# Molecular recognition of a RelE/ParE family toxin by a minibinder

A protein surface rich in charges poses a difficult chemical problem. Water already solvates those groups well, so a partner must make up for the water it displaces while finding whatever nonpolar surface lies between them. The site studied here, on a type II toxin-antitoxin system RelE/ParE family toxin from a Candidatus Woesearchaeota archaeon, combined a short strand with helices bearing many acidic and basic side chains. All structures and binding effects described here were computed rather than measured.

Target sequence: MYAVFRTEKFDKELIKQFSKEEQRRVENFEKKQLAENPHVGDPLGHMFFREKKVGGKRVYFLIYDDVRAVLMVAVSDKKAQQETIDEIKGRLEDYHEIVKESIKQHGEYGHP

Starting minibinder, 84 residues: MTESEIASELSARVRRFFEERGKEFFPFASAAAASGPPVRIAGRVFPKDGDDDGPGVFIKVTVESEESAEEAFERALREARARL

Backbone model:
Amino acid sequence: MYAVFRTEKFDKELIKQFSKEEQRRVENFEKKQLAENPHVGDPLGHMFFREKKVGGKRVYFLIYDDVRAVLMVAVSDKKAQQETIDEIKGRLEDYHEIVKESIKQHGEYGHP
Amino acid sequence: MTESEIASELSARVRRFFEERGKEFFPFASAAAASGPPVRIAGRVFPKDGDDDGPGVFIKVTVESEESAEEAFERALREARARL
């Protein structure tokens, strides 16, 4: 089973651009599909970098098989698709560090 | 509220609380589907004076069923107090 994380930017963009119904569809996709098997949606030049269409808009996610995690990184409409893809590709190392830290810290901290 | 709305509100409350006390909150990614409650934020808190190069203080906030963001935040502060 994969852990699914969201960046703070992803949350803010989702609230701004997606209706509540569309946001709940994304939640269901995260819990029922991505957590079980994230190798879905359309690859974007790398097998670990995918998009999923929701209501004519897109959510973008990165798959980290080595640590069994997914990071939701951005949303866009059709017009901003290529720009968004290019931005994500420019930050892949940063996202990897975010995932490693998130896995470490969302486990039990200071557990005796 | 949606999970993104809850996470965003909770992060804002945490940030405001610590900023009012001379500290800065640096969030990690929030958990959407992982073991435990469905909405969780985490991050580290550092003094704003910049004199501390240590790892900061870790804080994690979860929202339990039928719990408001305010209640979750207050519970997290009680739990973190032993580490502050």
């Amino acid at each position: 089973m994969y852990a699914v994380f969201r960046t703070e930017k992803f949350d803010k963009e989702l609230i701004k651009q997606f209706s509540k119904e569309e946001q709940r569809r994304v939640e269901n996709f995260e819990k029922k599909q991505l957590a079980e098997n994230p190798h879905v949606g359309d690859p974007l030049g790398h097998m670990f970098f995918r998009e999923k269409k929701v209501g004519g808009k897109r959510v973008y996610f990165l798959i980290y098989d080595d640590v069994r995690a997914v990071l939701m990184v951005a949303v866009s409409d059709k017009k901003a698709q290529q720009e968004t893809i290019d931005e994500i590709k420019g930050r892949l190392e940063d996202y990897h560090e975010i995932v490693k830290e998130s896995i470490k810290q969302h486990g039990e901290y200071g557990h005796p | 509220m949606t999970e993104s709305e809850i996470a965003s509100e909770l992060s804002a409350r945490v940030r405001r609380f610590f900023e009012e006390r001379g500290k800065e909150f640096f969030p990690f990614a929030s958990a959407a589907a992982a073991s435990g409650p469905p909405v969780r934020i985490a991050g580290r808190v550092f003094p704003k004076d910049g004199d501390d190069d240590g790892p900061g203080v870790f804080i994690k906030v979860t929202v339990e069923s039928e719990e408001s963001a305010e209640e979750a935040f207050e519970r997290a502060l009680r739990e973190a107090r032993a580490r502050l």

In the starting model, the binder's T2, E3, S4 and E5 lay against the target's helical surface around D11, I15, K20, Q23 and E27. Binder S30 and A32 paired through their backbones with target R6 and V4, while the binder's sheet faced target E101, S102, Q105 and H106. Each mutant was compared with its parent, the best design up to that point.

## S4D+S30R+R40K

As a variant of the parent, S4D+S30R+R40K was predicted to be a much weaker binder. No reliable docking emerged. Binder S4 and S30 had both hydrogen-bonded to target D11, whereas binder R40 only grazed target H106. Aspartate at position 4 may have repelled D11, and arginine at 30 may have crowded target R6, but the combined replacements could not be judged separately.

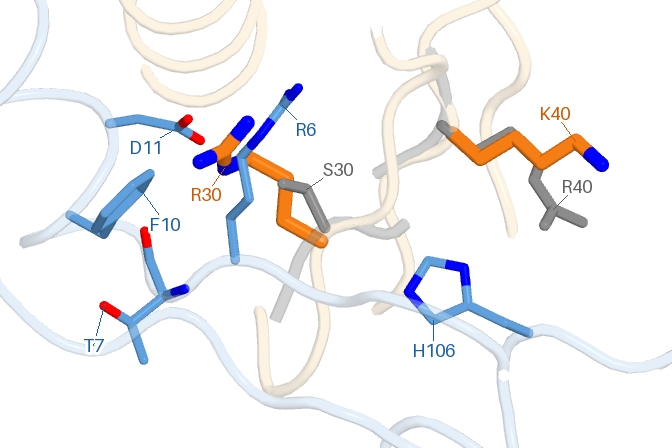
S30R and R40K are overlaid on the parent's pose near target R6, D11 and H106, with old side chains gray, new ones orange and target residues blue. The close-ups each come from a single predicted structure, whose polar contacts are dashed; the text follows the consensus of the predictions, so the two can differ.

## A31V+A34V+R83K

For the A31V+A34V+R83K mutant, predicted binding deteriorated sharply, and the complex lost its defined arrangement. Of these binder residues, only A31 had made steady contact, resting against target F5 and H106. A branched valine may have been too bulky there, although effects of the other replacements on the binder's fold could not be excluded.

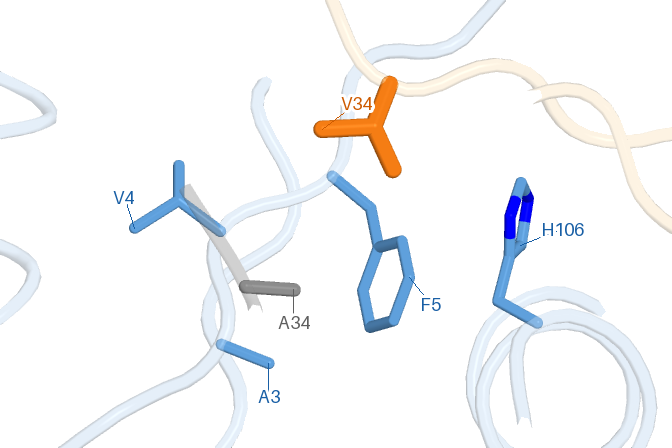
A34V is laid onto the parent's pose beside target V4, F5 and H106.

## T2S

With T2S in the binder, the complex was expected to be less stable. Binder T2 had packed against target K20 and Q23 and hydrogen-bonded to Q23; the serine mutant could not be placed with confidence. Serine retains the hydroxyl but lacks the methyl group, which suggested that threonine's nonpolar bulk or restricted geometry mattered.

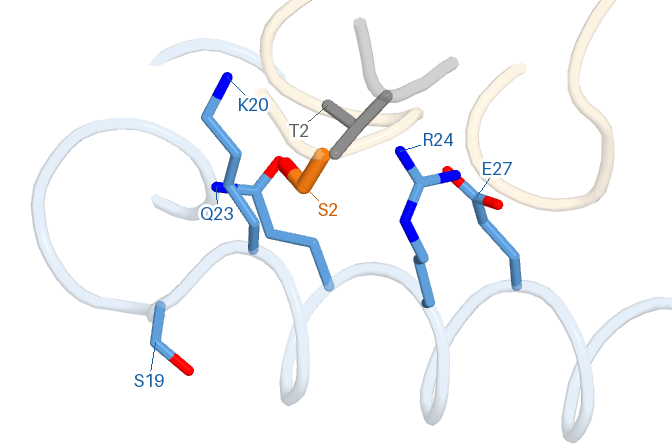
T2S is superimposed on the parent's pose near target K20, Q23 and E27.

## A7L+A31G+R40I

The A7L+A31G+R40I mutant was predicted to bind far more weakly than the parent and had no convincing bound structure. Binder A7 and R40 had only brushed target D11 and H106, respectively. Glycine removed the methyl group that binder A31 presented to target F5 and H106, and probably loosened the strand. Both smaller and larger residues at 31 had now fared poorly, though neither was tested alone.

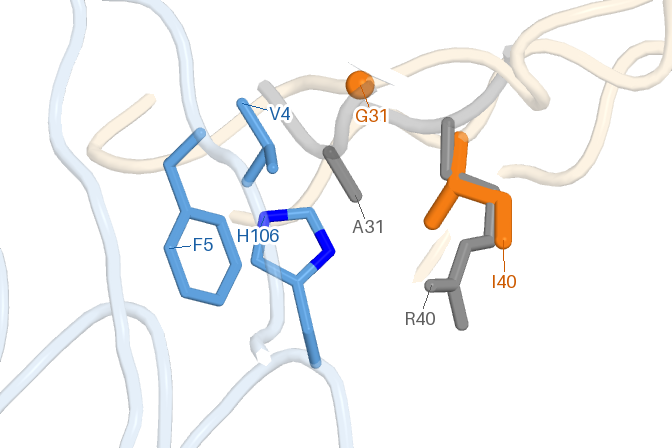
R40I and A31G are shown on the parent's pose with target V4, F5 and H106.

## A42F

For the A42F mutant, predicted binding improved. Binder A42 had reached only target H106, whereas phenylalanine packed against F5, S102, Q105 and H106. The ring apparently filled space between the target's strand and helix, covering aromatic surface that a methyl group could not span.

Elsewhere, binder F58 gained packing against target E101, and binder K60 hydrogen-bonded to the backbone of target Q105. Hydrogen bonds from binder S11 to target E8 and from binder A29 to target H106 disappeared, as did packing of binder F28 against target Q105. The A42F mutant became the parent.

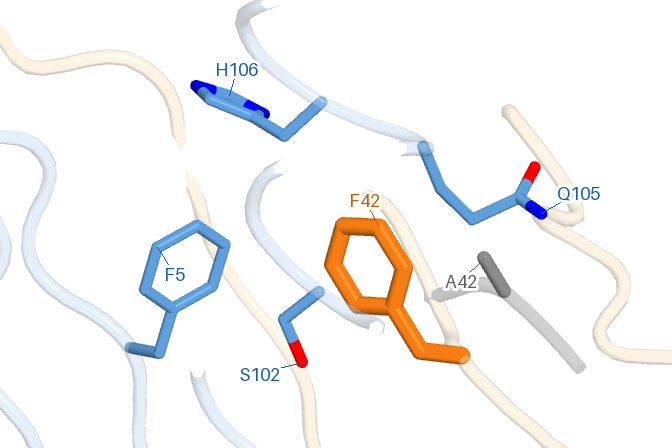
A42F is shown among target F5, S102, Q105 and H106.

## E3F+R40H+R44S

Once the binder acquired E3F+R40H+R44S, the modelled complex was much less stable, with no dependable orientation. Binder E3 had formed salt bridges with target R6 and K31, despite lying near the acidic E27 and E30. Phenylalanine could not supply those ion pairs, a plausible cost in such charged surroundings. Binder R40 had packed on target H106 in this parent and might also have contributed; binder R44 no longer had a steady partner.

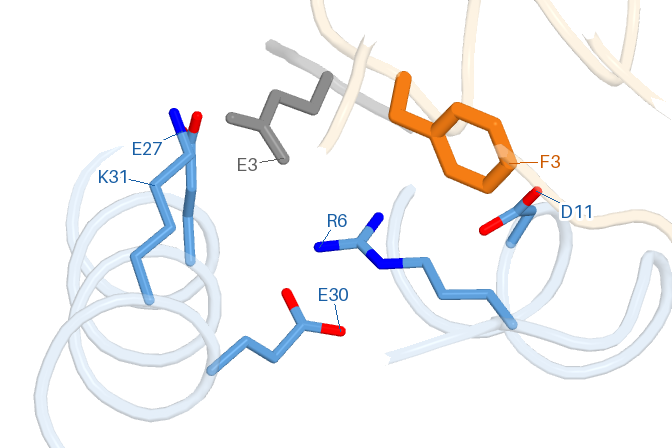
E3F is shown with target R6, E27, E30 and K31.

## F28W

As a variant of the parent, F28W was predicted to be a far weaker binder, and its position on the target was unresolved. Binder F28 had packed against target I98 while its backbone hydrogen-bonded to that of target E8. The larger indole may not have fitted beside I98 without displacing the binder's strand.

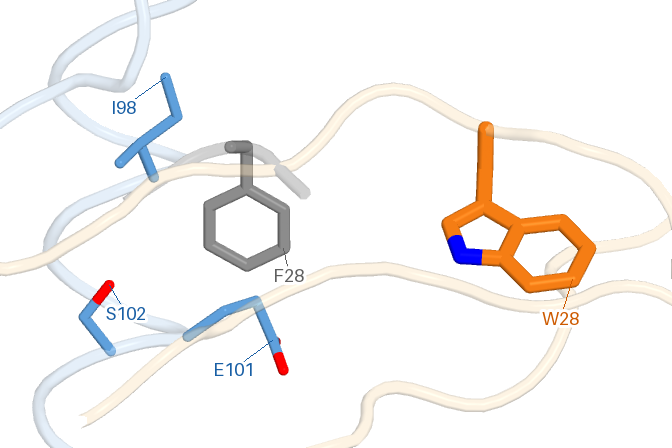
F28W is overlaid on the parent's pose beside target I98, E101 and S102.

## E3H+S4Y+F58R

For E3H+S4Y+F58R, computed binding deteriorated severely and no trustworthy complex remained. Histidine removed the negative charge that binder E3 offered to target R6 and K31. Tyrosine put a large ring where binder S4 had hydrogen-bonded to target R6 and D11 and packed against I15. Arginine replaced binder F58, which had rested on target E101. Lost charge pairing and crowding were both reasonable explanations, but neither was isolated.

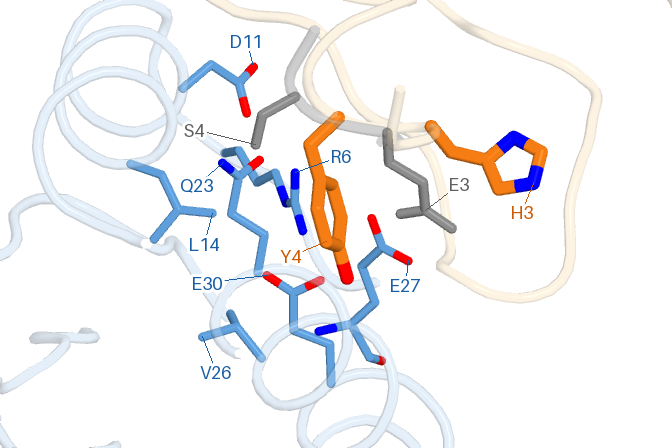
S4Y and E3H are laid onto the parent's pose near target R6, D11, L14 and E27.

## A29D+R40K+R44E

With A29D+R40K+R44E, the complex was expected to be far less stable, and the binder found no well-defined placement. Binder A29 had lightly touched target R6, T7, E8, I98 and S102, so aspartate may have been partly buried near an existing negative charge. R44E added more negative charge to the face opposite target E101, and R40K altered a contact with target H106. Any of these might have contributed.

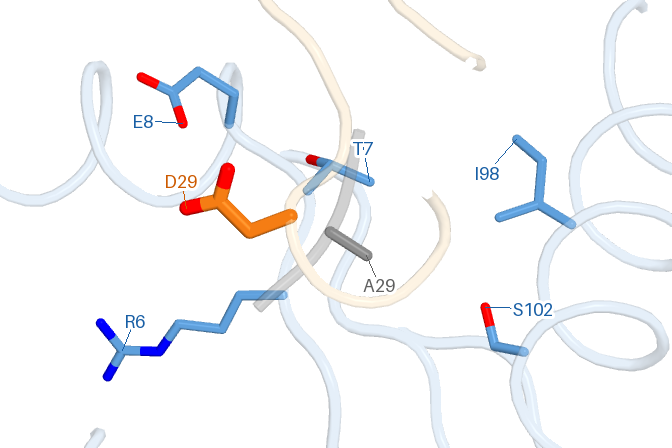
A29D is shown with target R6, T7, E8, I98 and S102.

## F58P

The F58P mutant was predicted to bind about as well as the parent. Proline preserved the packing of binder F58 against target E101 but lost its backbone hydrogen bond to target Q105. Neither that bond nor the aromatic ring therefore seemed essential. The parent kept F58.

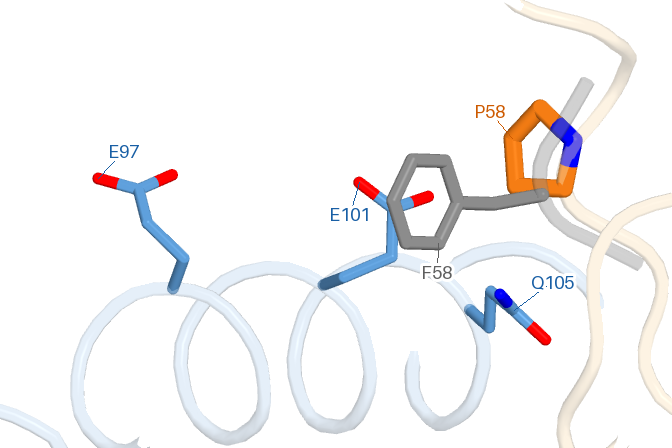
F58P is shown beside target E97, E101 and Q105.

## F28Y

For F28Y, predicted binding fell steeply, leaving the docking uncertain. Tyrosine added only a hydroxyl to the binder ring that had packed on target I98. Taken with F28W, this suggested that the space accepted phenylalanine but tolerated little extra size or polarity.

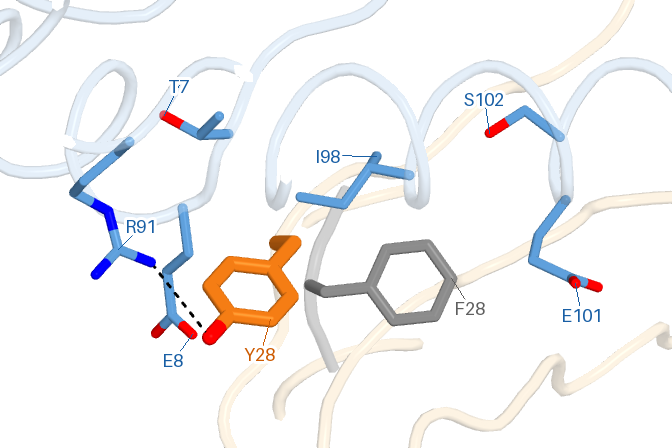
F28Y is shown near target E8, I98, E101 and S102.

## T2K

When the binder acquired T2K, the complex was predicted to be much less stable and lacked a credible geometry. Lysine removed the hydroxyl available to target Q23 and brought positive charge near target K20 and R24. Since serine had also been unfavorable, threonine's combination of hydroxyl and compact branched shape appeared to suit this position.

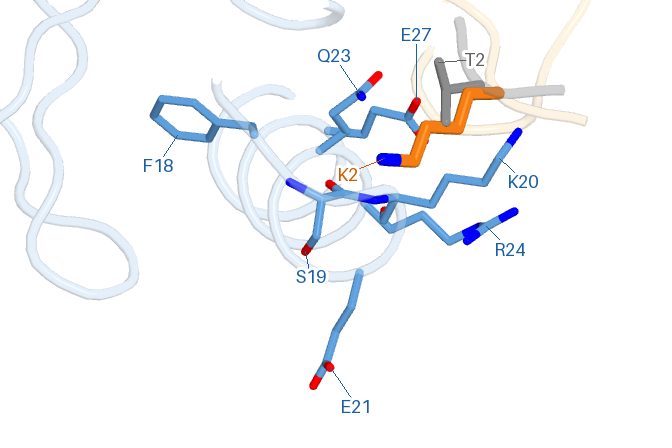
T2K is superimposed on the parent's pose near target K20, Q23 and R24.

## F42T

As a variant of the parent, F42T was expected to be a much weaker binder. A short, polar side chain could hardly reproduce the ring's packing against target F5, S102, Q105 and H106. The mutant had no reliable bound arrangement, although the starting design had docked with alanine here, so threonine's hydroxyl or branching may have imposed a further penalty.

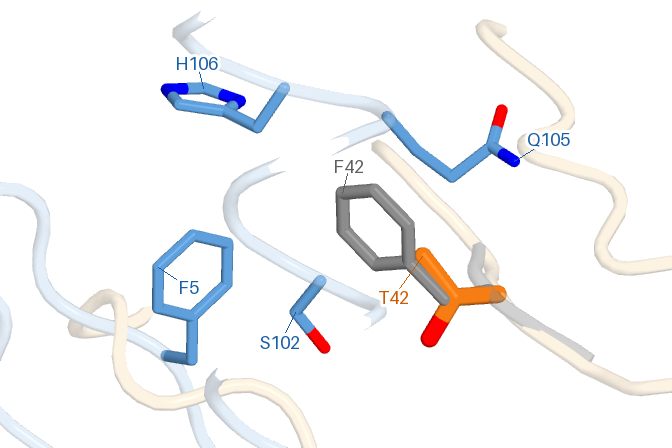
F42T is laid onto the parent's pose among target F5, S102, Q105 and H106.

## S4A+V39Y+I59V

For S4A+V39Y+I59V, predicted binding improved. Binder A4 gave up serine's hydrogen bonds to target R6 and D11, kept its packing against D11 and I15, and additionally reached L14. A small nonpolar group may have suited these aliphatic neighbors better than a hydroxyl.

Binder Y39 and V59 made no steady target contacts, and binder F42 lost its packing against target H106. Indirect effects through the sheet remained possible, so alanine could not receive sole credit. All three replacements were carried forward.

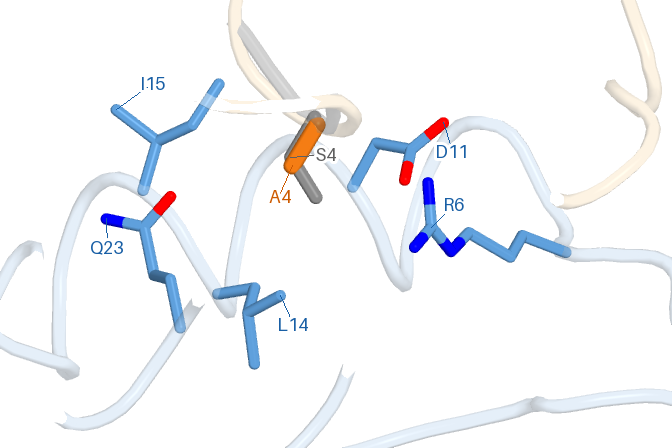
S4A is shown with target R6, D11, L14 and I15.

## M1E+S30T+F46P

With M1E+S30T+F46P, the modelled complex became more stable. Binder T30 preserved serine's backbone pairing with target R6 and its hydrogen bond to target D11, while adding a branch that generally favors strand conformations. Binder E1 barely reached target R24, and binder P46 had no steady contact.

Binder F42 regained packing against target H106, binder K60 hydrogen-bonded to that residue's backbone, and binder F28 gained packing against target E101. The salt bridge from binder E3 to target R6 was lost, along with contacts from binder P27 and F28 to target E8. These shifts did not reveal which replacement mattered. The mutant became the parent.

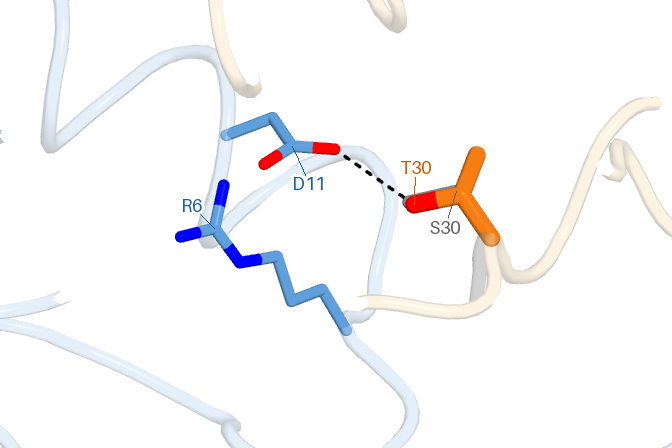
S30T is shown beside target R6 and D11.

## S35V

The S35V mutant was predicted to be a weaker binder than the parent. Binder S35 had hydrogen-bonded to target K31, whereas valine made only glancing contact. The loss probably reflected removal of a polar partner for lysine without useful packing in return. S35 was retained.

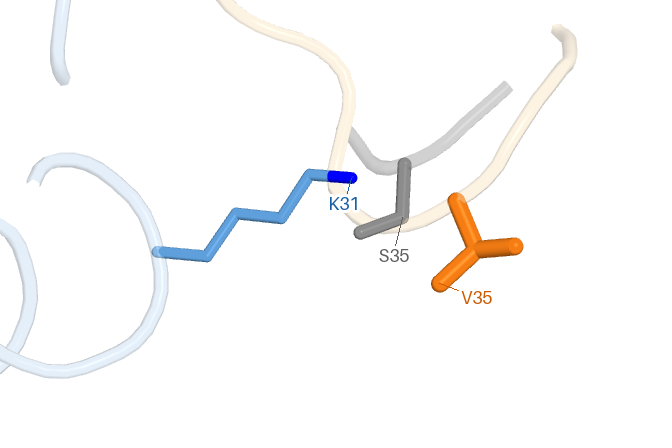
S35V is shown next to target K31.

## What the target favors

The best design carried M1E+S4A+S30T+V39Y+A42F+F46P+I59V. It was predicted to bind far better than the starting design, with a confidently modelled interface.

Final sequence: ETEAEIASELSARVRRFFEERGKEFFPFATAAAASGPPYRIFGRVPPKDGDDDGPGVFVKVTVESEESAEEAFERALREARARL

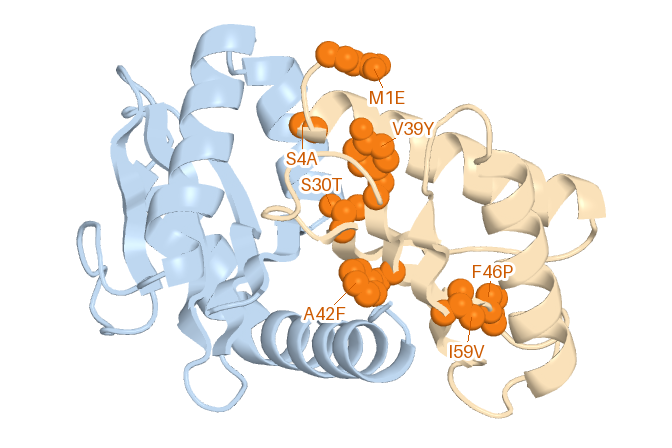
The whole final complex is shown with the target pale blue, the binder pale orange and side chains that differ from the start as orange spheres.

The predictions favored a binder whose backbone paired with target V4 and R6, through binder A32 and T30, with closely fitted rings nearby. Phenylalanine at binder position 42, against target F5, S102, Q105 and H106, was the clearest individual gain. Position 28 favored phenylalanine against target I98 over either tyrosine or tryptophan. Binder R40, F58 and K60 extended the contact along the target's helix from E101 to Y109, although position 58 also accepted proline.

On the other flank, the predictions favored threonine at binder position 2 beside target K20 and Q23, and a hydroxyl at 35 for target K31. The best design also kept a small residue at 4 against target L14 and I15, a hydroxyl at 30 for target D11, and glutamates at 3 and 5 for target K31 and K20.

The models argued most directly against a larger or more polar ring at binder position 28, threonine at 42, serine or lysine at 2, and valine at 35. More tentatively, because the evidence came from combined replacements, they disfavored removing the charge at 3, placing charged or bulky residues at 4, 29 or 30, and changing the alanine at 31.